# Reshaping a minibinder for R07B1.7

The target is the uncharacterized protein R07B1.7 from Caenorhabditis elegans.

Target sequence: MFRNLTEQIDNSVCVYCLKSDIPTSTTDIPTSTTPMTTSAPTTTMPRTVCQSCTLDATTVIMVHPSAKPFTSDTIDDTQTCAIRTLVCDARSPGGDVLVSFNRDDSGSTGGPNTFTTILNCNDDMQWTLSGIVITEIECQSA

Starting minibinder: NSREEVEEIAEEMFRQIVAGGGGFQFLYPGLSREEKRRRKRIHRRLAFNPEFWRLLRELARSGNSPEARRRIREFLLRFVREELARQ

Backbone model:
């Protein structure tokens, strides 16, 4: 795929077209409860700076023609410092995957089928990979 | 000096690929600005090389076979040598 940037799926019969189109039953959960009538303090452990990274601290970009959304992008903030896991899957079985960091300025990773990137939150509320601050990340597969 | 640099860069890339079972992770921690620029050029051109991806898939399909490892190692040595010669 990355060898030939002109090869791409011409007919966009997407896999998502096979998903259930119907959300599960609408919840009848009453939303009329007003939780703001009580301001009781919640006793929790204080959050540290490195537990506090948000998705916005690293922008997911799509600047290349082969860019696609990450298949999964989740934060686990229950550990000592937050961990972000991003899964980049190939568009087709056996396809190529490339993940770029800071528009290739900090490197890239990749391989066939899939690549999972794990970012660690630092004490400046930034996502890092091996100590490198990552501000932009991109998943590519043709 | 330059031959040693070719071998060091290619071997590092080879180790990352073998450890990943056909996946790779090319990062630039602790490198000077000039070293980063050189590595970025090599890695960018490698990522668009069709022979590289064919060799990666062979390595993955073969379960890191000695023959697939030898082929990609030889390719990387040649590729890095050619790229460094271009400056």
């Amino acid at each position: 795929m990355f060898r030939n940037l002109t090869e791409q799926i011409d007919n966009s019969v997407c896999v998502y077209c096979l998903k259930s189109d119907i959300p599960t039953s609408t919840t009848d959960i009453p939303t009329s409860t007003t939780p703001m009538t009580t301001s009781a303090p919640t006793t929790t452990m204080p959050r540290t700076v490195c537990q506090s990274c948000t998705l916005d601290a690293t922008t997911v970009i799509m600047v290349h023609p082969s860019a696609k959304p990450f298949t999964s992008d989740t934060i686990d903030d229950t550990q000592t410092c937050a961990i972000r896991t991003l899964v980049c899957d190939a568009r087709s079985p056996g396809g190529d995957v490339l993940v770029s960091f800071n528009r290739d300025d900090s490197g890239s990773t990749g391989g066939p089928n899939t690549f999972t990137t794990i970012l660690n939150c630092n004490d400046d509320m930034q996502w890092t990979l091996s100590g490198i601050v990552i501000t932009e990340i991109e998943c590519q597969s043709a | 000096n330059s031959r040693e640099e070719v071998e060091e860069i290619a071997e590092e890339m080879f180790r990352q690929i073998v450890a990943g079972g056909g996946g790779f992770q090319f990062l630039y921690p602790g490198l000077s600005r000039e070293e980063k620029r050189r590595r970025k050029r090599i890695h960018r051109r490698l990522a668009f090389n069709p022979e590289f991806w064919r060799l990666l898939r062979e390595l993955a399909r073969s379960g890191n076979s000695p023959e697939a490892r030898r082929r990609i190692r030889e390719f990387l040595l040649r590729f890095v040598r050619e790229e460094l010669a271009r400056q």

Every structure and outcome here comes from computer prediction, with no laboratory measurement behind it.

## 1. Positions 26 and 29

The first mutant swaps binder phenylalanine 26 to asparagine and proline 29 to isoleucine. Phe26, in the binder's strand, shares a backbone hydrogen bond with target Ser108, while Pro29, in the following loop, rests against target Ile132.

Predicted affinity falls sharply, so the starting design remains the parent sequence. The mutant cannot be placed reliably on the target, and either swap could be responsible.

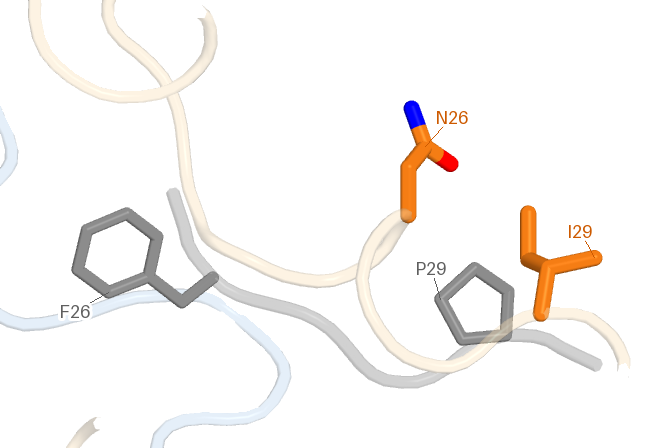
Phenylalanine 26 to asparagine and proline 29 to isoleucine are overlaid, old side chains gray and new orange, with no target residues (otherwise blue) close enough to draw. Only one of the repeated predictions is pictured each time, with dashes for its possible hydrogen bonds; the text follows the consensus of the predictions, so the two can differ.

## 2. Positions 23 and 53

This mutant changes glycine 23 to serine and tryptophan 53 to lysine. Gly23, in a loop, grazes target Gly110 and Gly111; Trp53, in the third helix, lies against target Asp96 and Gly111.

Predicted binding is essentially unchanged, and neither swap is kept. In a shifted pose, Ser23 meets target Phe115, Lys53 retains only the Asp96 contact, and binder Lys36 forms a salt bridge with target Asp105. Gains and losses may cancel.

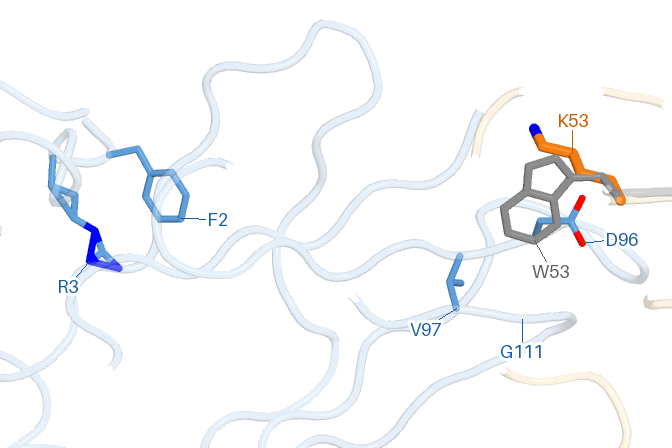
Tryptophan 53 to lysine, with target Phe2, Arg3, Asp96, Val97 and Gly111.

## 3. Positions 22, 24 and 26

Three swaps come together: glycine 22 to leucine, phenylalanine 24 to serine and phenylalanine 26 to tyrosine. Loop residue Gly22 brushes target Gly111 and Pro112. In the strand, Phe24 contacts target Leu98, Thr109 and Gly110, and the two phenylalanines make backbone hydrogen bonds to Gly110 and Ser108.

The mutant badly underperforms in silico and is dropped. No dependable pose emerges. Losing the Phe24 ring is a plausible cause, though the swaps are not separated.

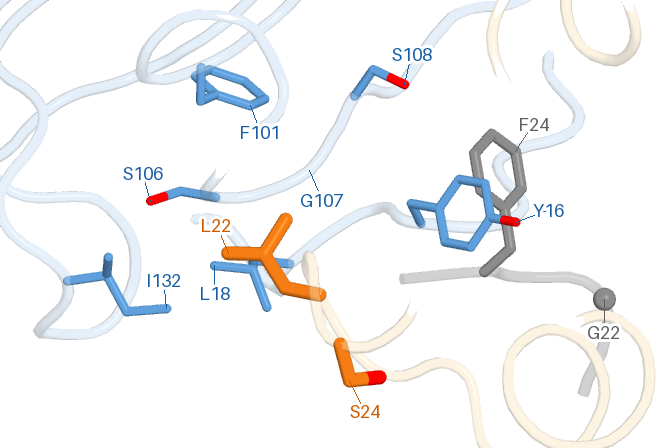
Glycine 22 to leucine and phenylalanine 24 to serine, overlaid on the new pose near target Tyr16, Leu18, Phe101, Ser108 and Ile132.

## 4. Position 47

A single swap, alanine 47 to arginine, replaces a small loop residue that touches target Leu98.

The modelled interaction gets much stronger, and this mutant becomes the parent sequence. Arg47 forms a salt bridge with target Asp104 and a hydrogen bond to target Ser108. The pose shifts, and binder Lys36 pairs with target Asp105. A long, positive side chain probably suits this spot because it can reach an acidic loop that alanine cannot.

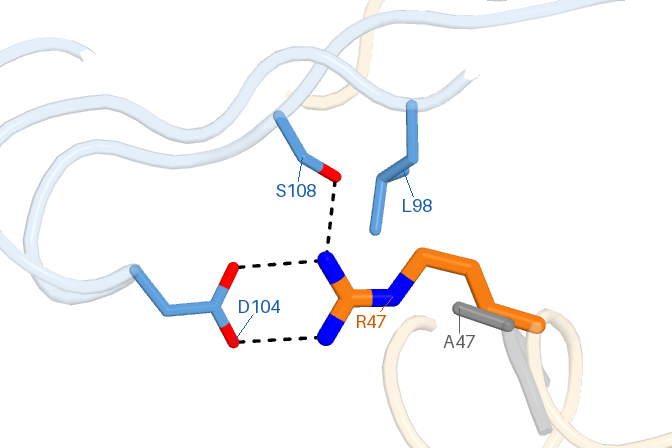
Alanine 47 to arginine, with target Leu98, Asp104 and Ser108.

## 5. Positions 25, 27 and 36

Next come glutamine 25 to valine, leucine 27 to proline and lysine 36 to isoleucine. In the strand, Gln25 touches target Thr109, and Leu27 nestles against target Phe101 and Leu129. Lys36, in the second helix, bridges to target Asp105.

Predicted binding is greatly reduced, and the parent sequence stands. There is no trustworthy pose to inspect. Proline lacks a backbone NH and may distort the strand, while isoleucine cannot form a salt bridge.

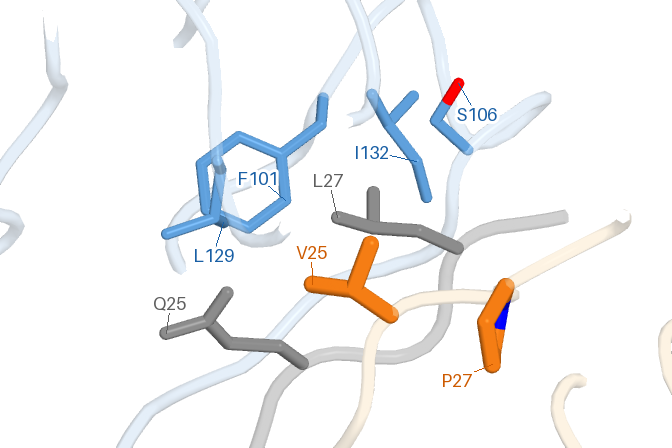
Glutamine 25 to valine and leucine 27 to proline, overlaid on the new pose with target Phe101, Ser106, Leu129 and Ile132.

## 6. Positions 23 and 53

Glycine 23 to serine returns, now with tryptophan 53 to phenylalanine. Gly23 skims target Gly110, Gly111 and Phe115, and Trp53 leans on target Asp96 and Gly111.

Predicted affinity rises slightly, and both swaps are carried forward. Ser23 settles against Phe115, and Phe53 keeps both of tryptophan's contacts. Binder Phe48 gains target Asp96 and Leu98, although Arg47 loses its hydrogen bond to target Ser108. The smaller ring may allow a closer fit, but neither swap can be credited alone.

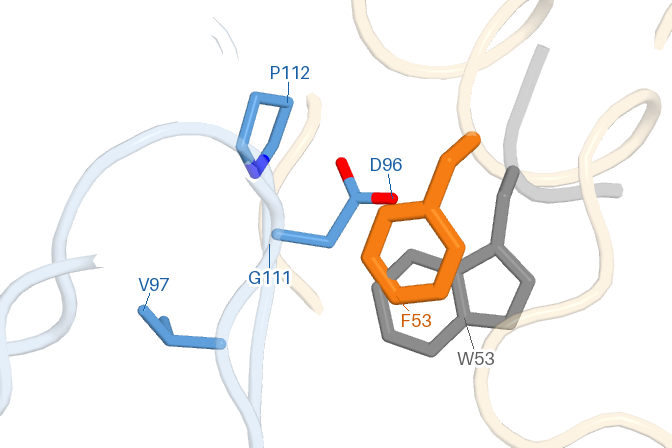
Tryptophan 53 to phenylalanine, with target Asp96, Val97, Gly111 and Pro112.

## 7. Position 44

Arginine 44 to tyrosine alters a second-helix residue that forms a salt bridge with target Asp104.

The modelled interaction holds about level, and the swap is not adopted. Tyr44 finds no lasting partner. Binder Phe48 loses target Asp96, Leu98 and Gln140, while binder Glu7 pairs with target Arg3. The Arg44 bridge seems dispensable, perhaps because new contacts compensate.

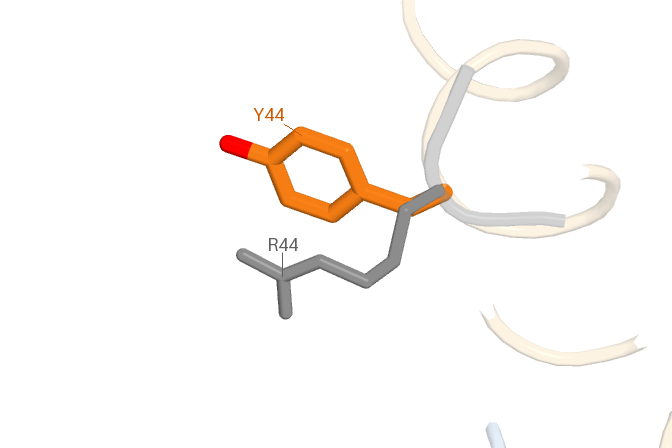
Arginine 44 to tyrosine, overlaid on the new pose with no target residue in range.

## 8. Position 20

This mutant swaps glycine 20 to histidine in the first helix, where glycine has no consistent target contact.

It is predicted to bind slightly more weakly, so glycine stays. His20 only grazes target Phe115, and binder Phe48 loses target Asp96, Leu98 and Gln140. Mutant 7 tolerates the same loss, so the contacts do not fully explain the dip.

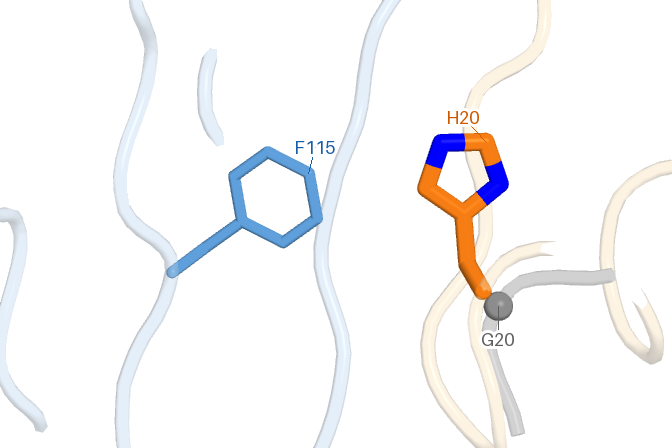
Glycine 20 to histidine, with target Phe115.

## 9. Positions 42 and 86

Isoleucine 42 to valine and arginine 86 to lysine alter the second and fourth helices. Neither original residue steadily touches the target.

Predicted affinity barely moves, and the parent sequence is retained. Binder Lys40 gains contact with target Asp105, but both new side chains stay out of the interface, which likely explains their lack of effect.

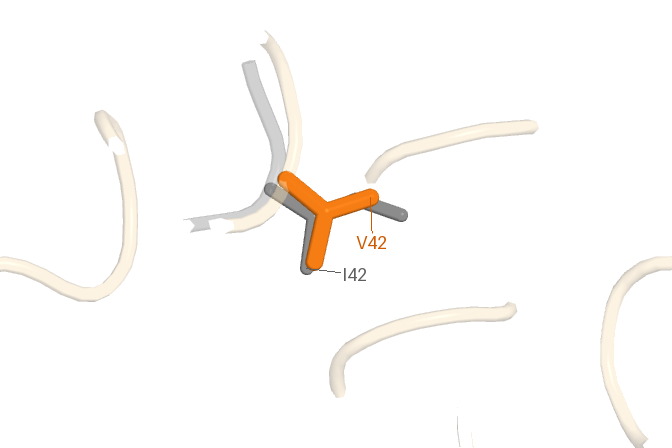
Isoleucine 42 to valine, with no target residue near enough to show.

## 10. Position 33

Arginine 33 to glutamate reverses a charge in the second helix, at a site with no regular target partner.

Predicted binding is effectively unchanged, and the swap is left behind. Binder Lys40 again touches target Asp105, while Glu33 engages nothing. Charge here seems to matter little.

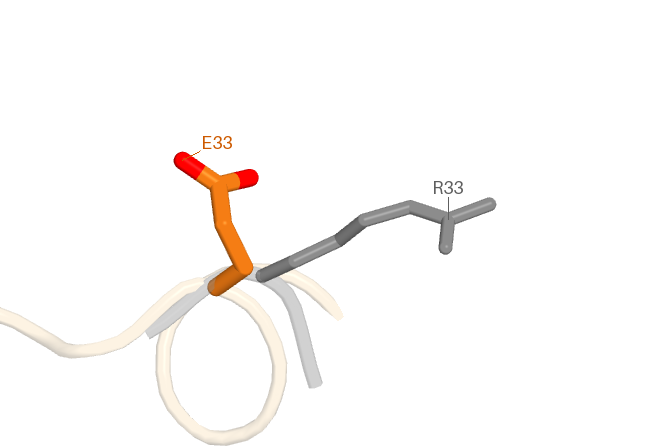
Arginine 33 to glutamate, with no target residue within drawing distance.

## 11. Position 28

Tyrosine 28 to phenylalanine removes a hydroxyl from a loop residue lying along target Asp105, Ser106 and Gly107.

The modelled interaction gets weaker, so tyrosine stays. Phe28 touches the same residues, and binder Arg44 even gains a hydrogen bond to the backbone of target Arg103. The contacts do not explain the drop, though the hydroxyl may suit these polar surroundings.

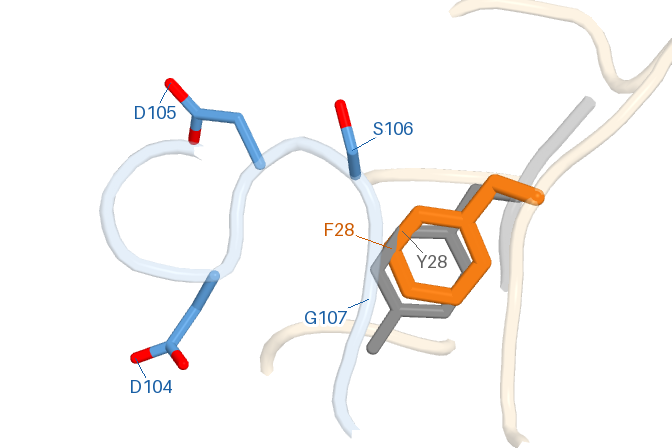
Tyrosine 28 to phenylalanine, with target Asp104, Asp105, Ser106 and Gly107.

## 12. Position 24

The swap is phenylalanine 24 to glutamine. This strand residue sits against target Leu98, Thr109 and Gly110, sharing a backbone hydrogen bond with Gly110.

Predicted affinity falls steeply, and the mutant is discarded. Its placement on the target is uncertain. Glutamine could make the same backbone bond, so the large hydrophobic ring is probably what helps seat the strand.

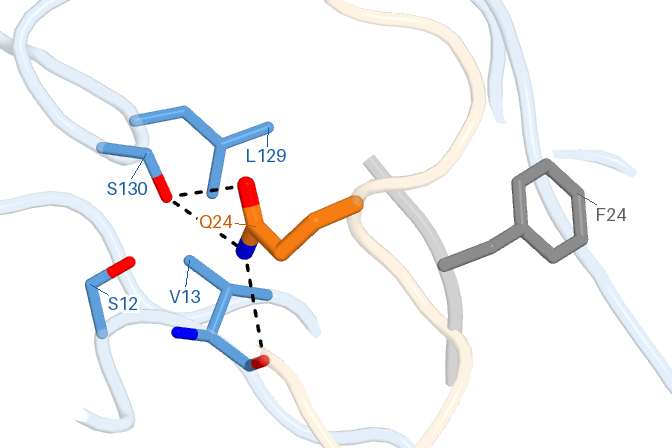
Phenylalanine 24 to glutamine, overlaid on the new pose with target Ser12, Val13, Leu129 and Ser130.

## 13. Positions 20 and 72

Glycine 20 to histidine is now paired with isoleucine 72 to leucine, in the fourth helix. Neither old residue holds a target contact.

The pair underperforms in silico and is not kept. His20 meets target Tyr16, and the binder's first helix picks up target Ile9, Asp10 and Val13. Leu72 stays clear, and binder Phe48 loses the same partners as in mutant 8. Histidine may favor a less useful arrangement, though Leu72 could contribute.

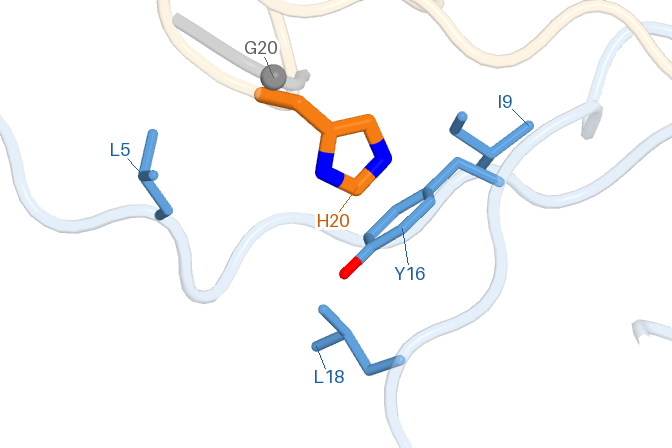
Glycine 20 to histidine, overlaid on the new pose with target Leu5, Ile9, Tyr16 and Leu18.

## 14. Positions 15, 16 and 29

This mutant combines arginine 15 to glutamine, glutamine 16 to serine and proline 29 to valine. The first two sit in the first helix without stable target contacts; Pro29 touches target Ile132.

It is predicted to bind more tightly and becomes the parent sequence. Val29 still meets Ile132, while Gln15 and Ser16 remain unengaged. Valine may fit that hydrophobic neighbor better, but the contacts reveal no clear cause, and any of the swaps could contribute.

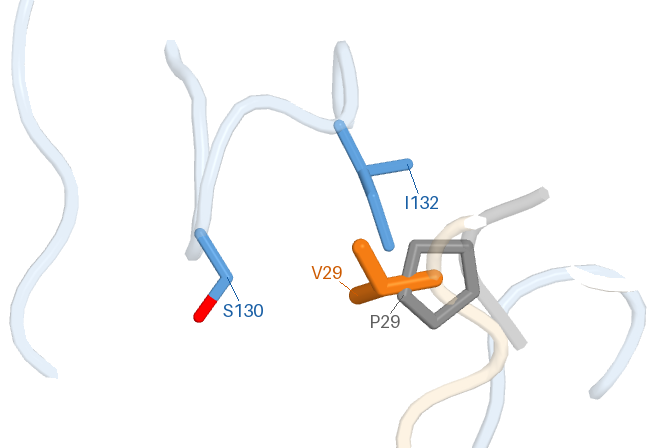
Proline 29 to valine, with target Ser130 and Ile132.

## 15. Position 25

Glutamine 25 to phenylalanine puts a ring on a strand residue that contacts target Thr109 and Phe115.

Predicted binding is reduced, and glutamine stays. Phe25 keeps both partners and adds target Cys17 and Leu18, while the binder's first helix picks up target Met1, Phe2 and Val13. As in mutants 7 and 13, contacts near the target's N-terminus bring no net gain; why this mutant slips is unclear.

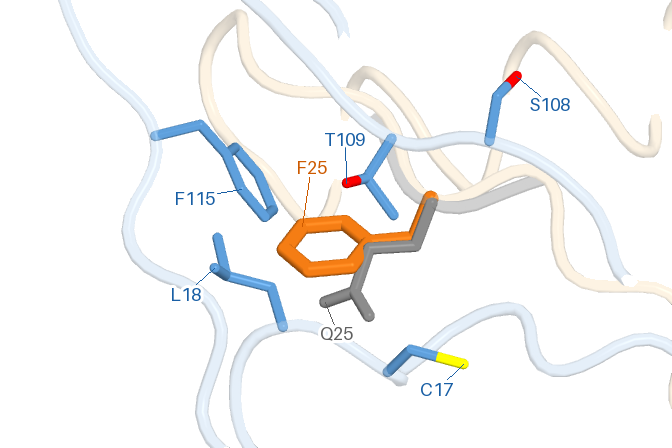
Glutamine 25 to phenylalanine, overlaid on the new pose with target Cys17, Leu18, Ser108, Thr109 and Phe115.

## What the predictions favor

The best design is mutant 14, predicted to bind far more tightly than the start. Its new residues are Gln15, Ser16, Ser23, Val29, Arg47 and Phe53.

Final sequence: NSREEVEEIAEEMFQSIVAGGGSFQFLYVGLSREEKRRRKRIHRRLRFNPEFFRLLRELARSGNSPEARRRIREFLLRFVREELARQ

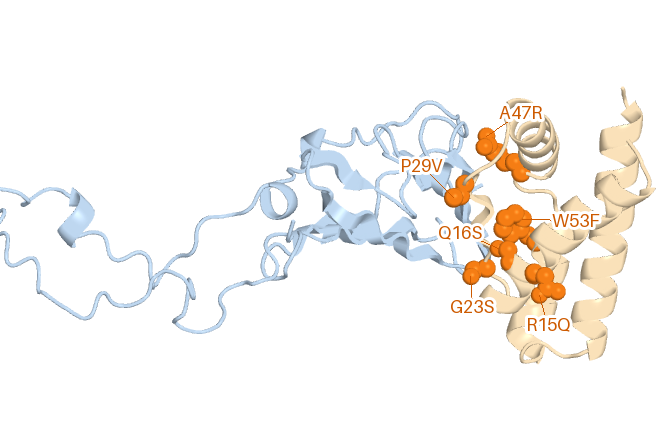
The final complex, with the target pale blue, the binder pale orange and changed side chains as orange spheres.

The predictions favor a binder strand running along the target's, with backbone hydrogen bonds from binder Phe24, Phe26 and Tyr28 to target Gly110, Ser108 and Ser106. They prefer a hydrophobic ring at binder position 24, and glutamine at 25 and tyrosine at 28 over phenylalanine. Nonpolar Leu27 and Val29 cover target Phe101, Leu129 and Ile132.

They also favor positive charge facing the acidic loop. Arg47, the clearest single gain, pairs with target Asp104, while binder Lys36 and Lys40 pair with Asp105. Elsewhere, binder Phe48 lies against target Leu98 and its neighbors, Phe53 meets target Gly111, and Arg57 bridges to target Asp96.

The swaps to avoid, by these predictions, are a polar residue at 24, histidine at 20 and, less certainly, proline within the strand. Every mutant that alters binder positions 24 to 28 has lower predicted affinity, so that stretch is the one to preserve.